Scientist: The target is a PilZ domain-containing protein from Marinobacter, possibly just one domain of it. Where does our nanobody sit on it?

Target sequence: MEHRLSKRIPGRVSLLVFKRGMPVATGLVQDASRRGVFVATDYDDVKLNQTVELELYYPDRTMESLRRLKAHVVRKSEQGIGLDFDMVENDALCIAHLLQWLQQHPKAQRHYSPMH

Starting nanobody: QVQLVESGGGMVQPGGSLRLSCAASGFTFSNYVESWVRRAPGKGPEWVSVIWPDPDYTSYADSVEGRFTISRDNAKNTLYLQMNSLKPEDTALYYCARQPVAETRSSRFYWGQGTQVTVSS

Predicted starting complex, target first:
Amino acid sequence: MEHRLSKRIPGRVSLLVFKRGMPVATGLVQDASRRGVFVATDYDDVKLNQTVELELYYPDRTMESLRRLKAHVVRKSEQGIGLDFDMVENDALCIAHLLQWLQQHPKAQRHYSPMH
Amino acid sequence: QVQLVESGGGMVQPGGSLRLSCAASGFTFSNYVESWVRRAPGKGPEWVSVIWPDPDYTSYADSVEGRFTISRDNAKNTLYLQMNSLKPEDTALYYCARQPVAETRSSRFYWGQGTQVTVSS
Repeated sequence: MEHRLSKRIPGRVSLLVFKRGMPVATGLVQDASRRGVFVATDYDDVKLNQTVELELYYPDRTMESLRRLKAHVVRKSEQGIGLDFDMVENDALCIAHLLQWLQQHPKAQRHYSPMH
Repeated sequence: QVQLVESGGGMVQPGGSLRLSCAASGFTFSNYVESWVRRAPGKGPEWVSVIWPDPDYTSYADSVEGRFTISRDNAKNTLYLQMNSLKPEDTALYYCARQPVAETRSSRFYWGQGTQVTVSS
């Protein structure tokens, strides 16, 4: 497995964050790599190393088996939360699909803001 | 004022069916992700299902997939949960919840008062 392919790909994918099995927030994927994802959100009631699950919304109605990712919190900021896929079980196709989606739909300047 | 009012609960035998409704008011219902959450006696809340503004985009907790169906009628501002093949472990107070849409600055959740489902012989 080649780890040097972990460059971060910018983009925009809507999602729900699940904490301990409960949907607690919405957010946007801002960028992702094979190792992790940054989620723009104003939700801050997570702890470092806490495991969360993400339900990704793809407008092309991607298969349910490709829409769920597990990650743990590695960074918190005013702009959102940084998540790492290492040491959690994911279907590798889910991560690959996210990266492919981001590459095919490059980030464009929008009225996007993770702030009030 | 956002309001969510659940109804349709009751007592049913194992294997039975119920259809829950959630009447929404005070917001543009069709723009929001909606969910069902349940709380069994003495336990914390458990997510059941979500439905996106695109109503064909749904997902379910493993424990209910194949038995429960979430749906919405945007013309009636109503969220539904069809519950089939009910089991005693489905006994809970069921809440509907409005999730914020992506890109909002506030992740405020709104909950109804709940409707009780009791599955027992």

Colleague: Mostly on strands, where target Leu16, Phe18, Met22 and Pro23 form a hydrophobic patch with charged residues around it. The nanobody meets this surface with its framework and its CDR2 and CDR3 loops. The structures and binding effects, however plausible, are computed, not measured.

Scientist: Call the best design so far the reference. What do nanobody mutations Val50→Lys in CDR2 and Ser106→Asn in CDR3 do?

Colleague: They are predicted to diminish binding. Val50 rests against target Leu16, while Ser106 only grazes target Asp42. The mutant has no reliable pose, but a charge against leucine is a plausible cost.

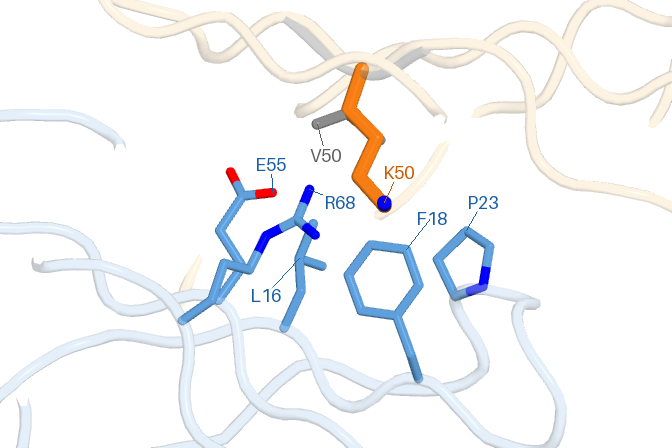
Val50→Lys overlaid on the earlier pose, with the old side chain gray, the new one orange, and target residues, including Leu16 and Phe18, blue. Throughout, dashed lines are the polar contacts of just the one model drawn; the discussion ignores those that don't recur across predictions.

Scientist: What about Ala102→Gly in CDR3?

Colleague: That mutant is predicted to bind more tightly and becomes the reference. Alanine lies against target Ser14 and Leu28, whereas glycine just brushes target Ser14, Thr26 and Gly27. Less packing hardly explains a gain, so glycine's backbone freedom may be what helps.

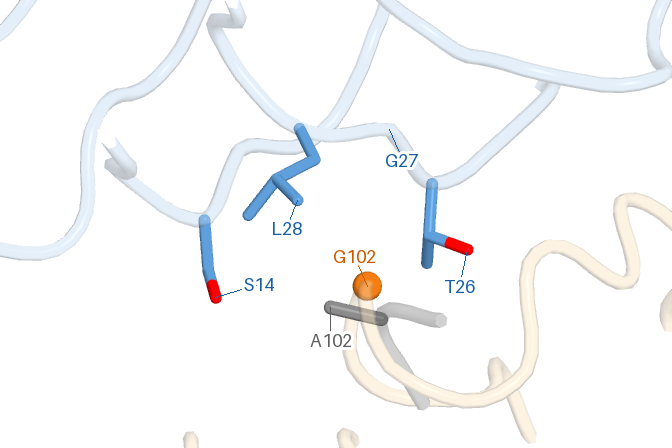
Ala102→Gly beside target Ser14, Thr26, Gly27 and Leu28.

Scientist: And Trp52→Tyr in CDR2?

Colleague: By the model, it is far less likely to bind. Tryptophan covers target Ser14, Leu15, Leu16 and Tyr57 and hydrogen-bonds to target Glu55. The mutant's placement is uncertain, but a single ring probably cannot do both jobs.

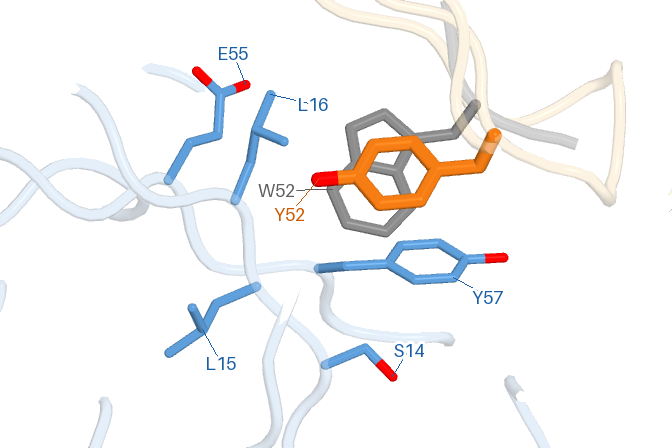
Trp52→Tyr among target Ser14, Leu15, Leu16, Glu55 and Tyr57.

Scientist: Suppose Val50→Lys comes with Arg105→Asn in CDR3.

Colleague: Predicted binding is much weaker, with no dependable pose. Lysine again replaces a hydrophobic partner of target Leu16. Arg105 only skims target Asp42, though its charge may suit that acidic area. The two effects cannot be separated.

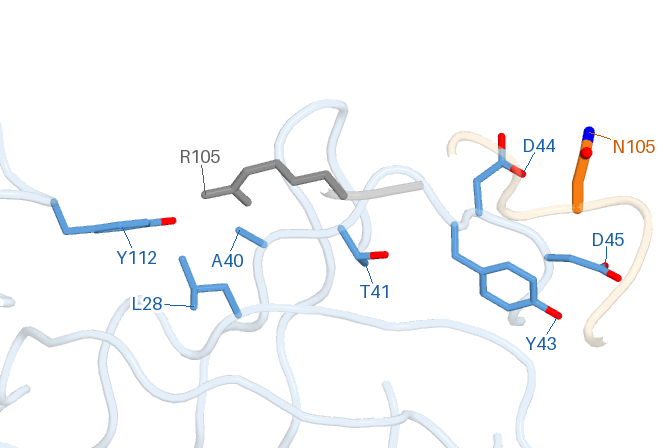
Arg105→Asn overlaid on the earlier pose, near target Tyr43, Asp44 and Asp45.

Scientist: How does Gln99→Asp in CDR3 fare?

Colleague: It is predicted to diminish binding sharply. Glutamine leans on target Leu16. Aspartate's contacts are unresolved, but I suspect that hydrophobic surface offers nothing to repay stripping water from a negative charge.

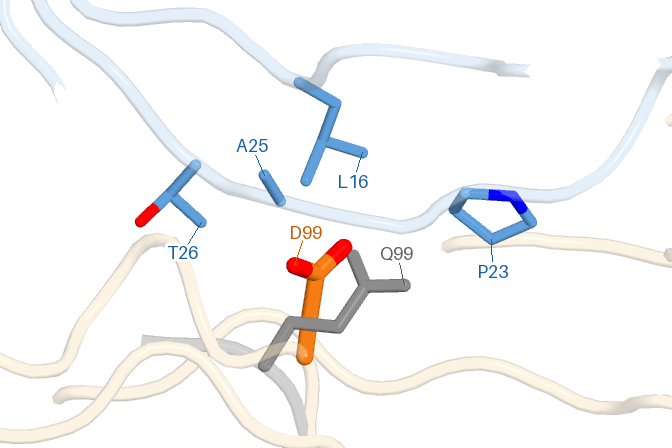
Gln99→Asp overlaid on the earlier pose, near target Leu16 and Pro23.

Scientist: Take Pro100→Asn, Glu103→Gly and Arg105→Met together, all in CDR3.

Colleague: That mutant is far less likely to bind, by the model. In the reference, Pro100's backbone hydrogen-bonds to target Thr26, Glu103 forms a salt bridge with target Arg12, and Arg105 grazes target Asp42. No clear pose emerges; losing the bridge and loosening the loop could both contribute.

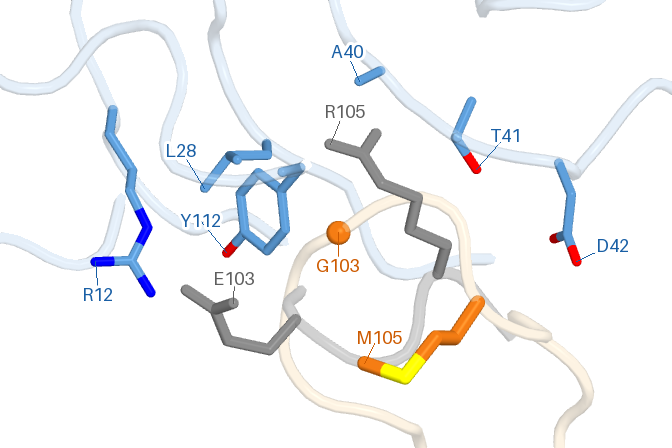
Glu103→Gly and Arg105→Met with target Arg12, Leu28 and Asp42.

Scientist: What of Trp52→Val and Asp56→Glu in CDR2, with Ser107→Phe in CDR3?

Colleague: Together they are predicted to weaken binding greatly. Asp56 pairs with target Arg61, and Ser107 sits against target Ala25 with its backbone bonded to target Asp42. Without a trustworthy pose I cannot apportion blame, though losing the broad tryptophan ring is a likely cost.

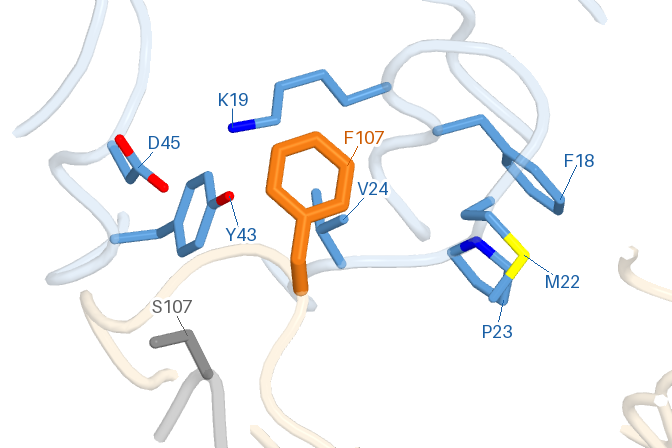
Ser107→Phe overlaid on the earlier pose, near target Pro23, Val24 and Tyr43.

Scientist: And Trp52→Ile with Ser107→Leu?

Colleague: This mutant is also predicted to bind far more weakly, and cannot be placed reliably. Isoleucine is hydrophobic but has neither tryptophan's flat face nor its hydrogen-bond donor for target Glu55. Leucine might also crowd the space by target Ala25.

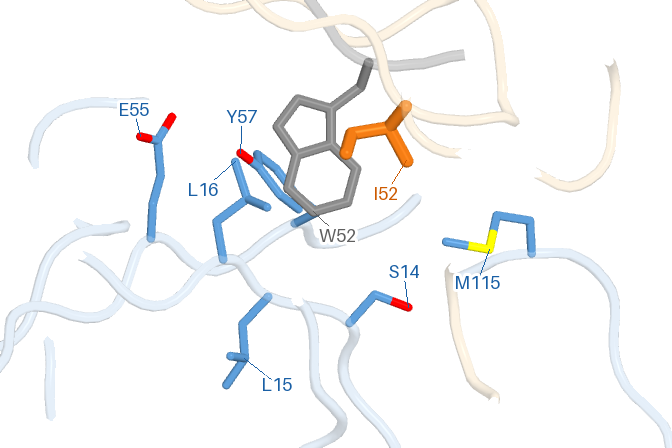
Trp52→Ile among target Ser14, Leu16, Glu55 and Tyr57.

Scientist: Consider Asp56→Arg, plus Gln99→Met and Phe109→Ile in CDR3.

Colleague: Predicted binding is about unchanged, so the reference stays. The pose shifts, and both Asp54 and position 56 of the nanobody lose their salt bridges to target Arg61. Met99 meets target Pro23 instead of Leu16, while Ile109 keeps little of phenylalanine's contact with that proline. New packing, including nanobody Pro100 against target Val24 and Ala25, may compensate.

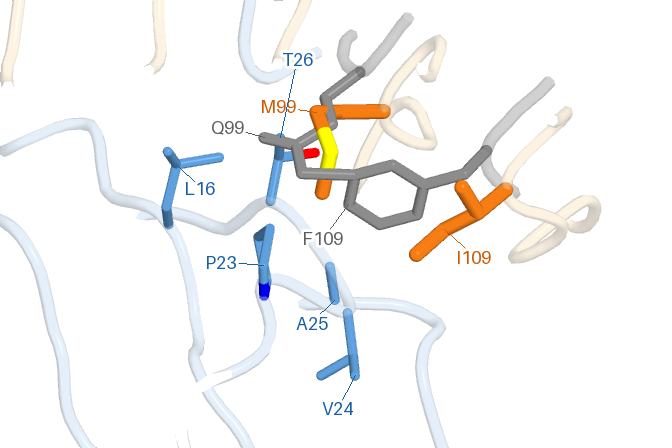
Gln99→Met and Phe109→Ile with target Leu16, Pro23 and Val24.

Scientist: What happens with Thr104→Gln and Ser106→Gly in CDR3?

Colleague: The pair is predicted to boost binding greatly, and both join the reference. Their own contacts explain little: position 104 gains a faint touch on target Asp42, and position 106 loses one. Elsewhere, nanobody Pro100 gains packing against target Ala25 and a backbone-to-backbone hydrogen bond with target Thr26. Nanobody Asp54 gains a hydrogen bond to target Tyr57, although Phe109 leaves target Pro23. Perhaps the loop settles into a better shape.

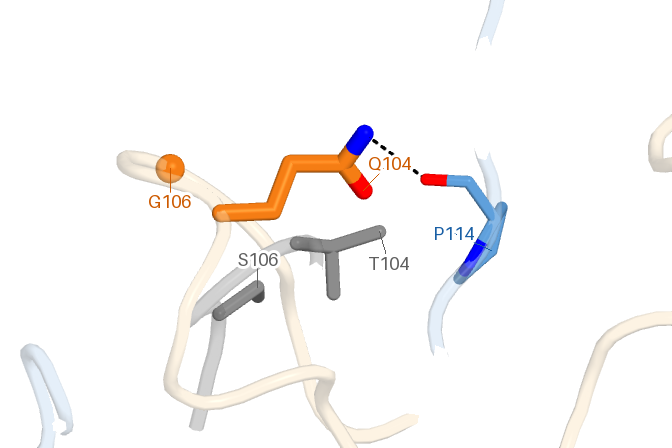
Thr104→Gln and Ser106→Gly near target Pro114, with the old nanobody overlaid on the new pose.

Scientist: How about Gly102→Thr?

Colleague: The model makes it far less likely to bind. Gly102 now makes backbone hydrogen bonds with target Thr26 and Asp42. The mutant has no settled pose, but a branched side chain would plausibly block so close an approach.

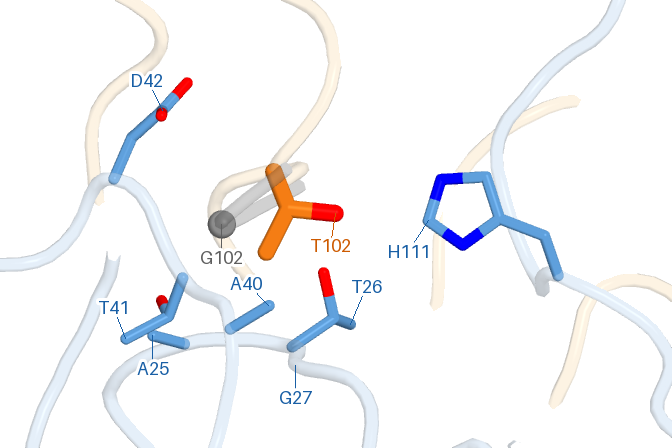
Gly102→Thr beside target Thr26, Gly27 and Asp42.

Scientist: And next door, Glu103→Asn?

Colleague: It is predicted to bind much more weakly. Here glutamate hydrogen-bonds to target Thr26 and lies along target Gly27 and Leu28. Asparagine only brushes target Leu28, Ala40 and Thr41, suggesting that reach, charge or both matter in this pose.

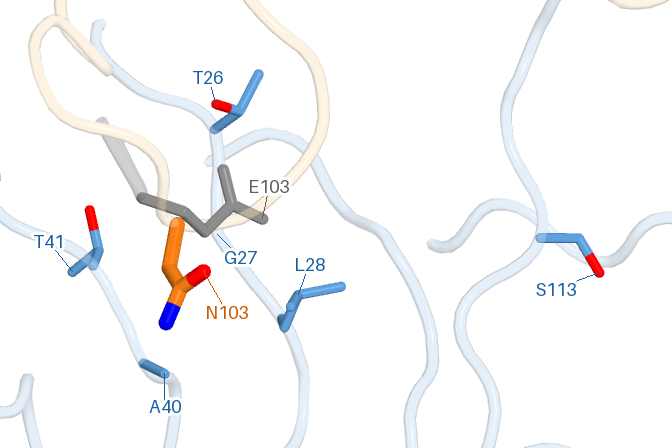
Glu103→Asn with target Thr26, Gly27, Leu28, Ala40 and Thr41.

Scientist: What does Gly102→Ala do in this reference?

Colleague: It is predicted to diminish binding severely, leaving no reliable pose. Even a methyl group seems too much where the backbone meets target Thr26 and Asp42, consistent with both earlier comparisons at this position.

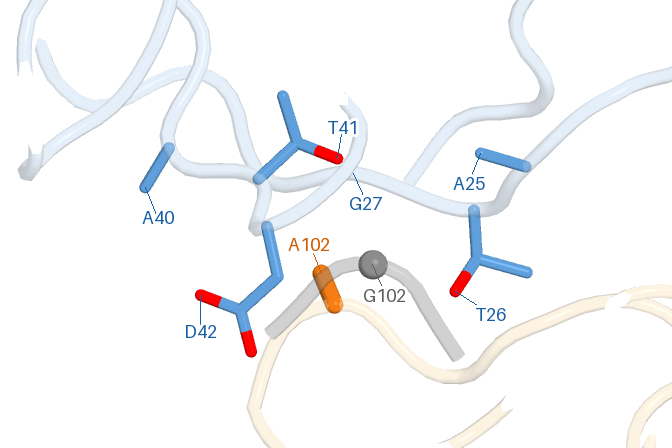
Gly102→Ala beside target Ala25, Thr26 and Asp42.

Scientist: What about Pro100→Met?

Colleague: That mutant is far less likely to bind, by the model. Proline fits against target Val24 and Ala25, its backbone bonded to that of target Thr26. Methionine's placement is unclear, but its long side chain may not fit there.

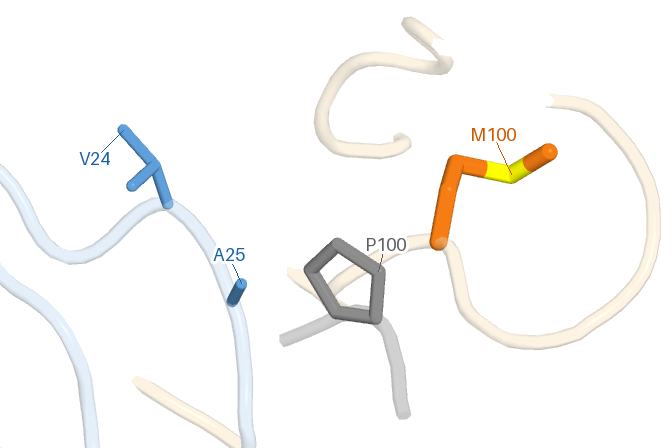
Pro100→Met beside target Val24 and Ala25.

Scientist: And Pro100→Leu with Asp54→Val in CDR2?

Colleague: Much weaker binding is predicted, again without a firm pose. Valine's side chain cannot hydrogen-bond to target Tyr57 as aspartate does, and leucine may crowd target Val24 and Ala25. Either could be responsible.

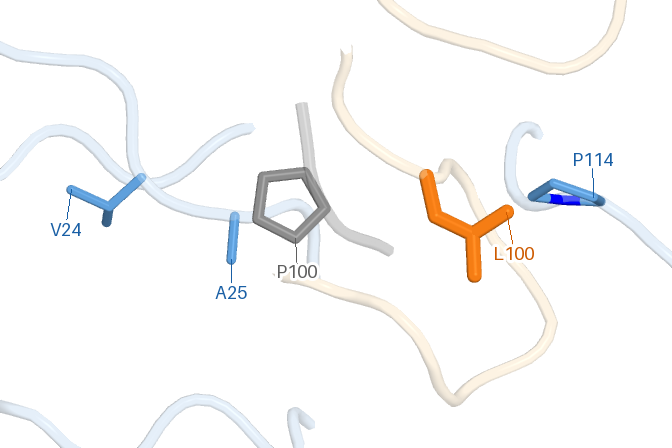
Pro100→Leu overlaid on the earlier pose, near target Val24 and Ala25.

Scientist: How does Gln99→Ala compare?

Colleague: It is predicted to bind more tightly and becomes the reference. Glutamine contacts target Leu16 and Pro23; alanine meets target Thr26 in a shifted pose. Nanobody Ser107 gains hydrogen bonds to target Thr26 and Asp42, and nanobody Tyr57 packs against target Tyr58. In exchange, nanobody Asp54 and Pro100 give up their recently gained contacts. Given aspartate's result, being both small and uncharged seems to help.

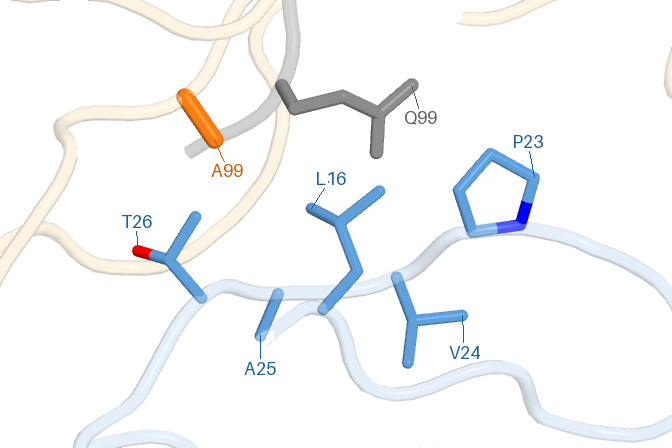
Gln99→Ala with target Leu16, Pro23 and Thr26.

Scientist: Then Pro100→Ser?

Colleague: By the model, it is about as likely to bind, so proline stays. Both residues bond to target Thr26 through the backbone. Nanobody Arg108 gains a backbone hydrogen bond to target Asp42 but leaves target Tyr43, and Ser107 loses a bond to that aspartate. In this pose, a compact residue apparently suffices.

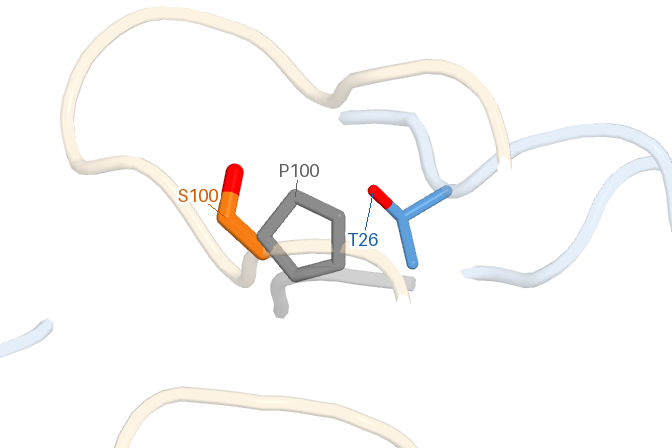
Pro100→Ser beside target Thr26.

Scientist: What about Ser59→Arg in CDR2, with Glu103→Leu and Arg108→Phe in CDR3?

Colleague: They are predicted to diminish binding greatly. Arg59 replaces a hydrogen bond to target Glu55 with salt bridges to target Glu53 and Glu55, but approaches the like charge of target Arg68. Phe108 reaches the hydrophobic patch, abandoning target Tyr43 and a salt bridge with target Asp44. Position 103 makes only faint contact either way. Nanobody Tyr57 and Thr58 lose hydrogen bonds to target Leu56 and Arg67, so the attractive new contacts may come at the expense of CDR2's fit.

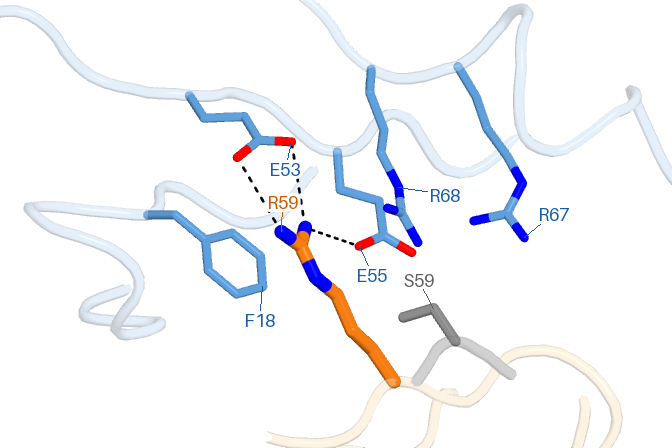
Ser59→Arg among target Phe18, Glu53, Glu55 and Arg68.

Scientist: And Glu34→Leu in CDR1, with Gln104→Thr and Arg105→His?

Colleague: This mutant is predicted to bind more tightly, and all three mutations are kept. Where glutamine grazes target Asp42, the restored Thr104 bonds to it backbone to backbone and nestles against target Leu28 and Ala40. His105 touches that aspartate less than arginine does, and position 34 has no stable target contact before or after. Threonine's fit is suggestive, but its contribution is not isolated.

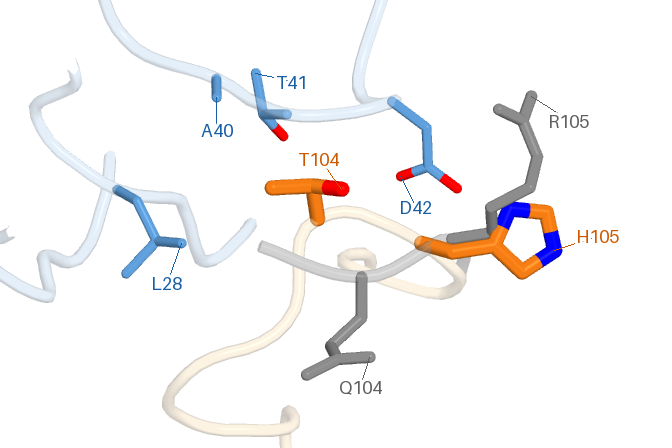
Gln104→Thr and Arg105→His with target Leu28, Ala40, Thr41 and Asp42.

Scientist: Which design is best overall?

Colleague: That one, which is predicted to bind far more tightly than the start. It carries Glu34→Leu, Gln99→Ala, Ala102→Gly, Arg105→His and Ser106→Gly, and its interface is modelled with confidence.

Its sequence is: QVQLVESGGGMVQPGGSLRLSCAASGFTFSNYVLSWVRRAPGKGPEWVSVIWPDPDYTSYADSVEGRFTISRDNAKNTLYLQMNSLKPEDTALYYCARAPVGETHGSRFYWGQGTQVTVSS

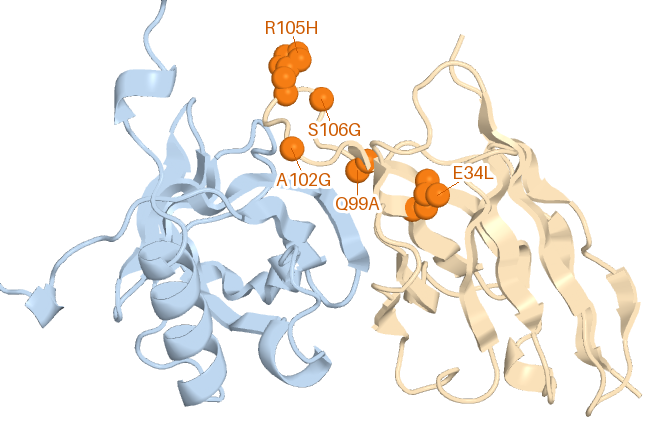
The final complex, with the target pale blue, the nanobody pale orange, and side chains that differ from the start as orange spheres.

Scientist: So what does this target want from a binder?

Colleague: The predictions favor hydrophobic cover for target Leu16, Phe18, Met22 and Pro23, supplied by nanobody Val37, Trp47, Val50 and Phe109. In CDR2 they favor Trp52, with its broad ring and hydrogen bond to target Glu55. Around it, nanobody Tyr57, Thr58 and Ser59 add hydrogen bonds, and Asp54 and Asp56 pair with target Arg61, though one mutant loses those bridges at no net cost.

In CDR3, they favor compact residues that let the backbone reach target Thr26 and Asp42: alanine at 99, proline or serine at 100, and glycine at 102, alongside Thr104, Gly106 and Ser107, whose separate contributions are less certain. They argue against replacing Trp52, putting aspartate at 99, lengthening the side chain at 100, adding one at 102, or shortening Glu103 to asparagine. Lysine at 50, arginine at 59 and bulk at 107 also look unfavorable, though that evidence comes only from combined mutations.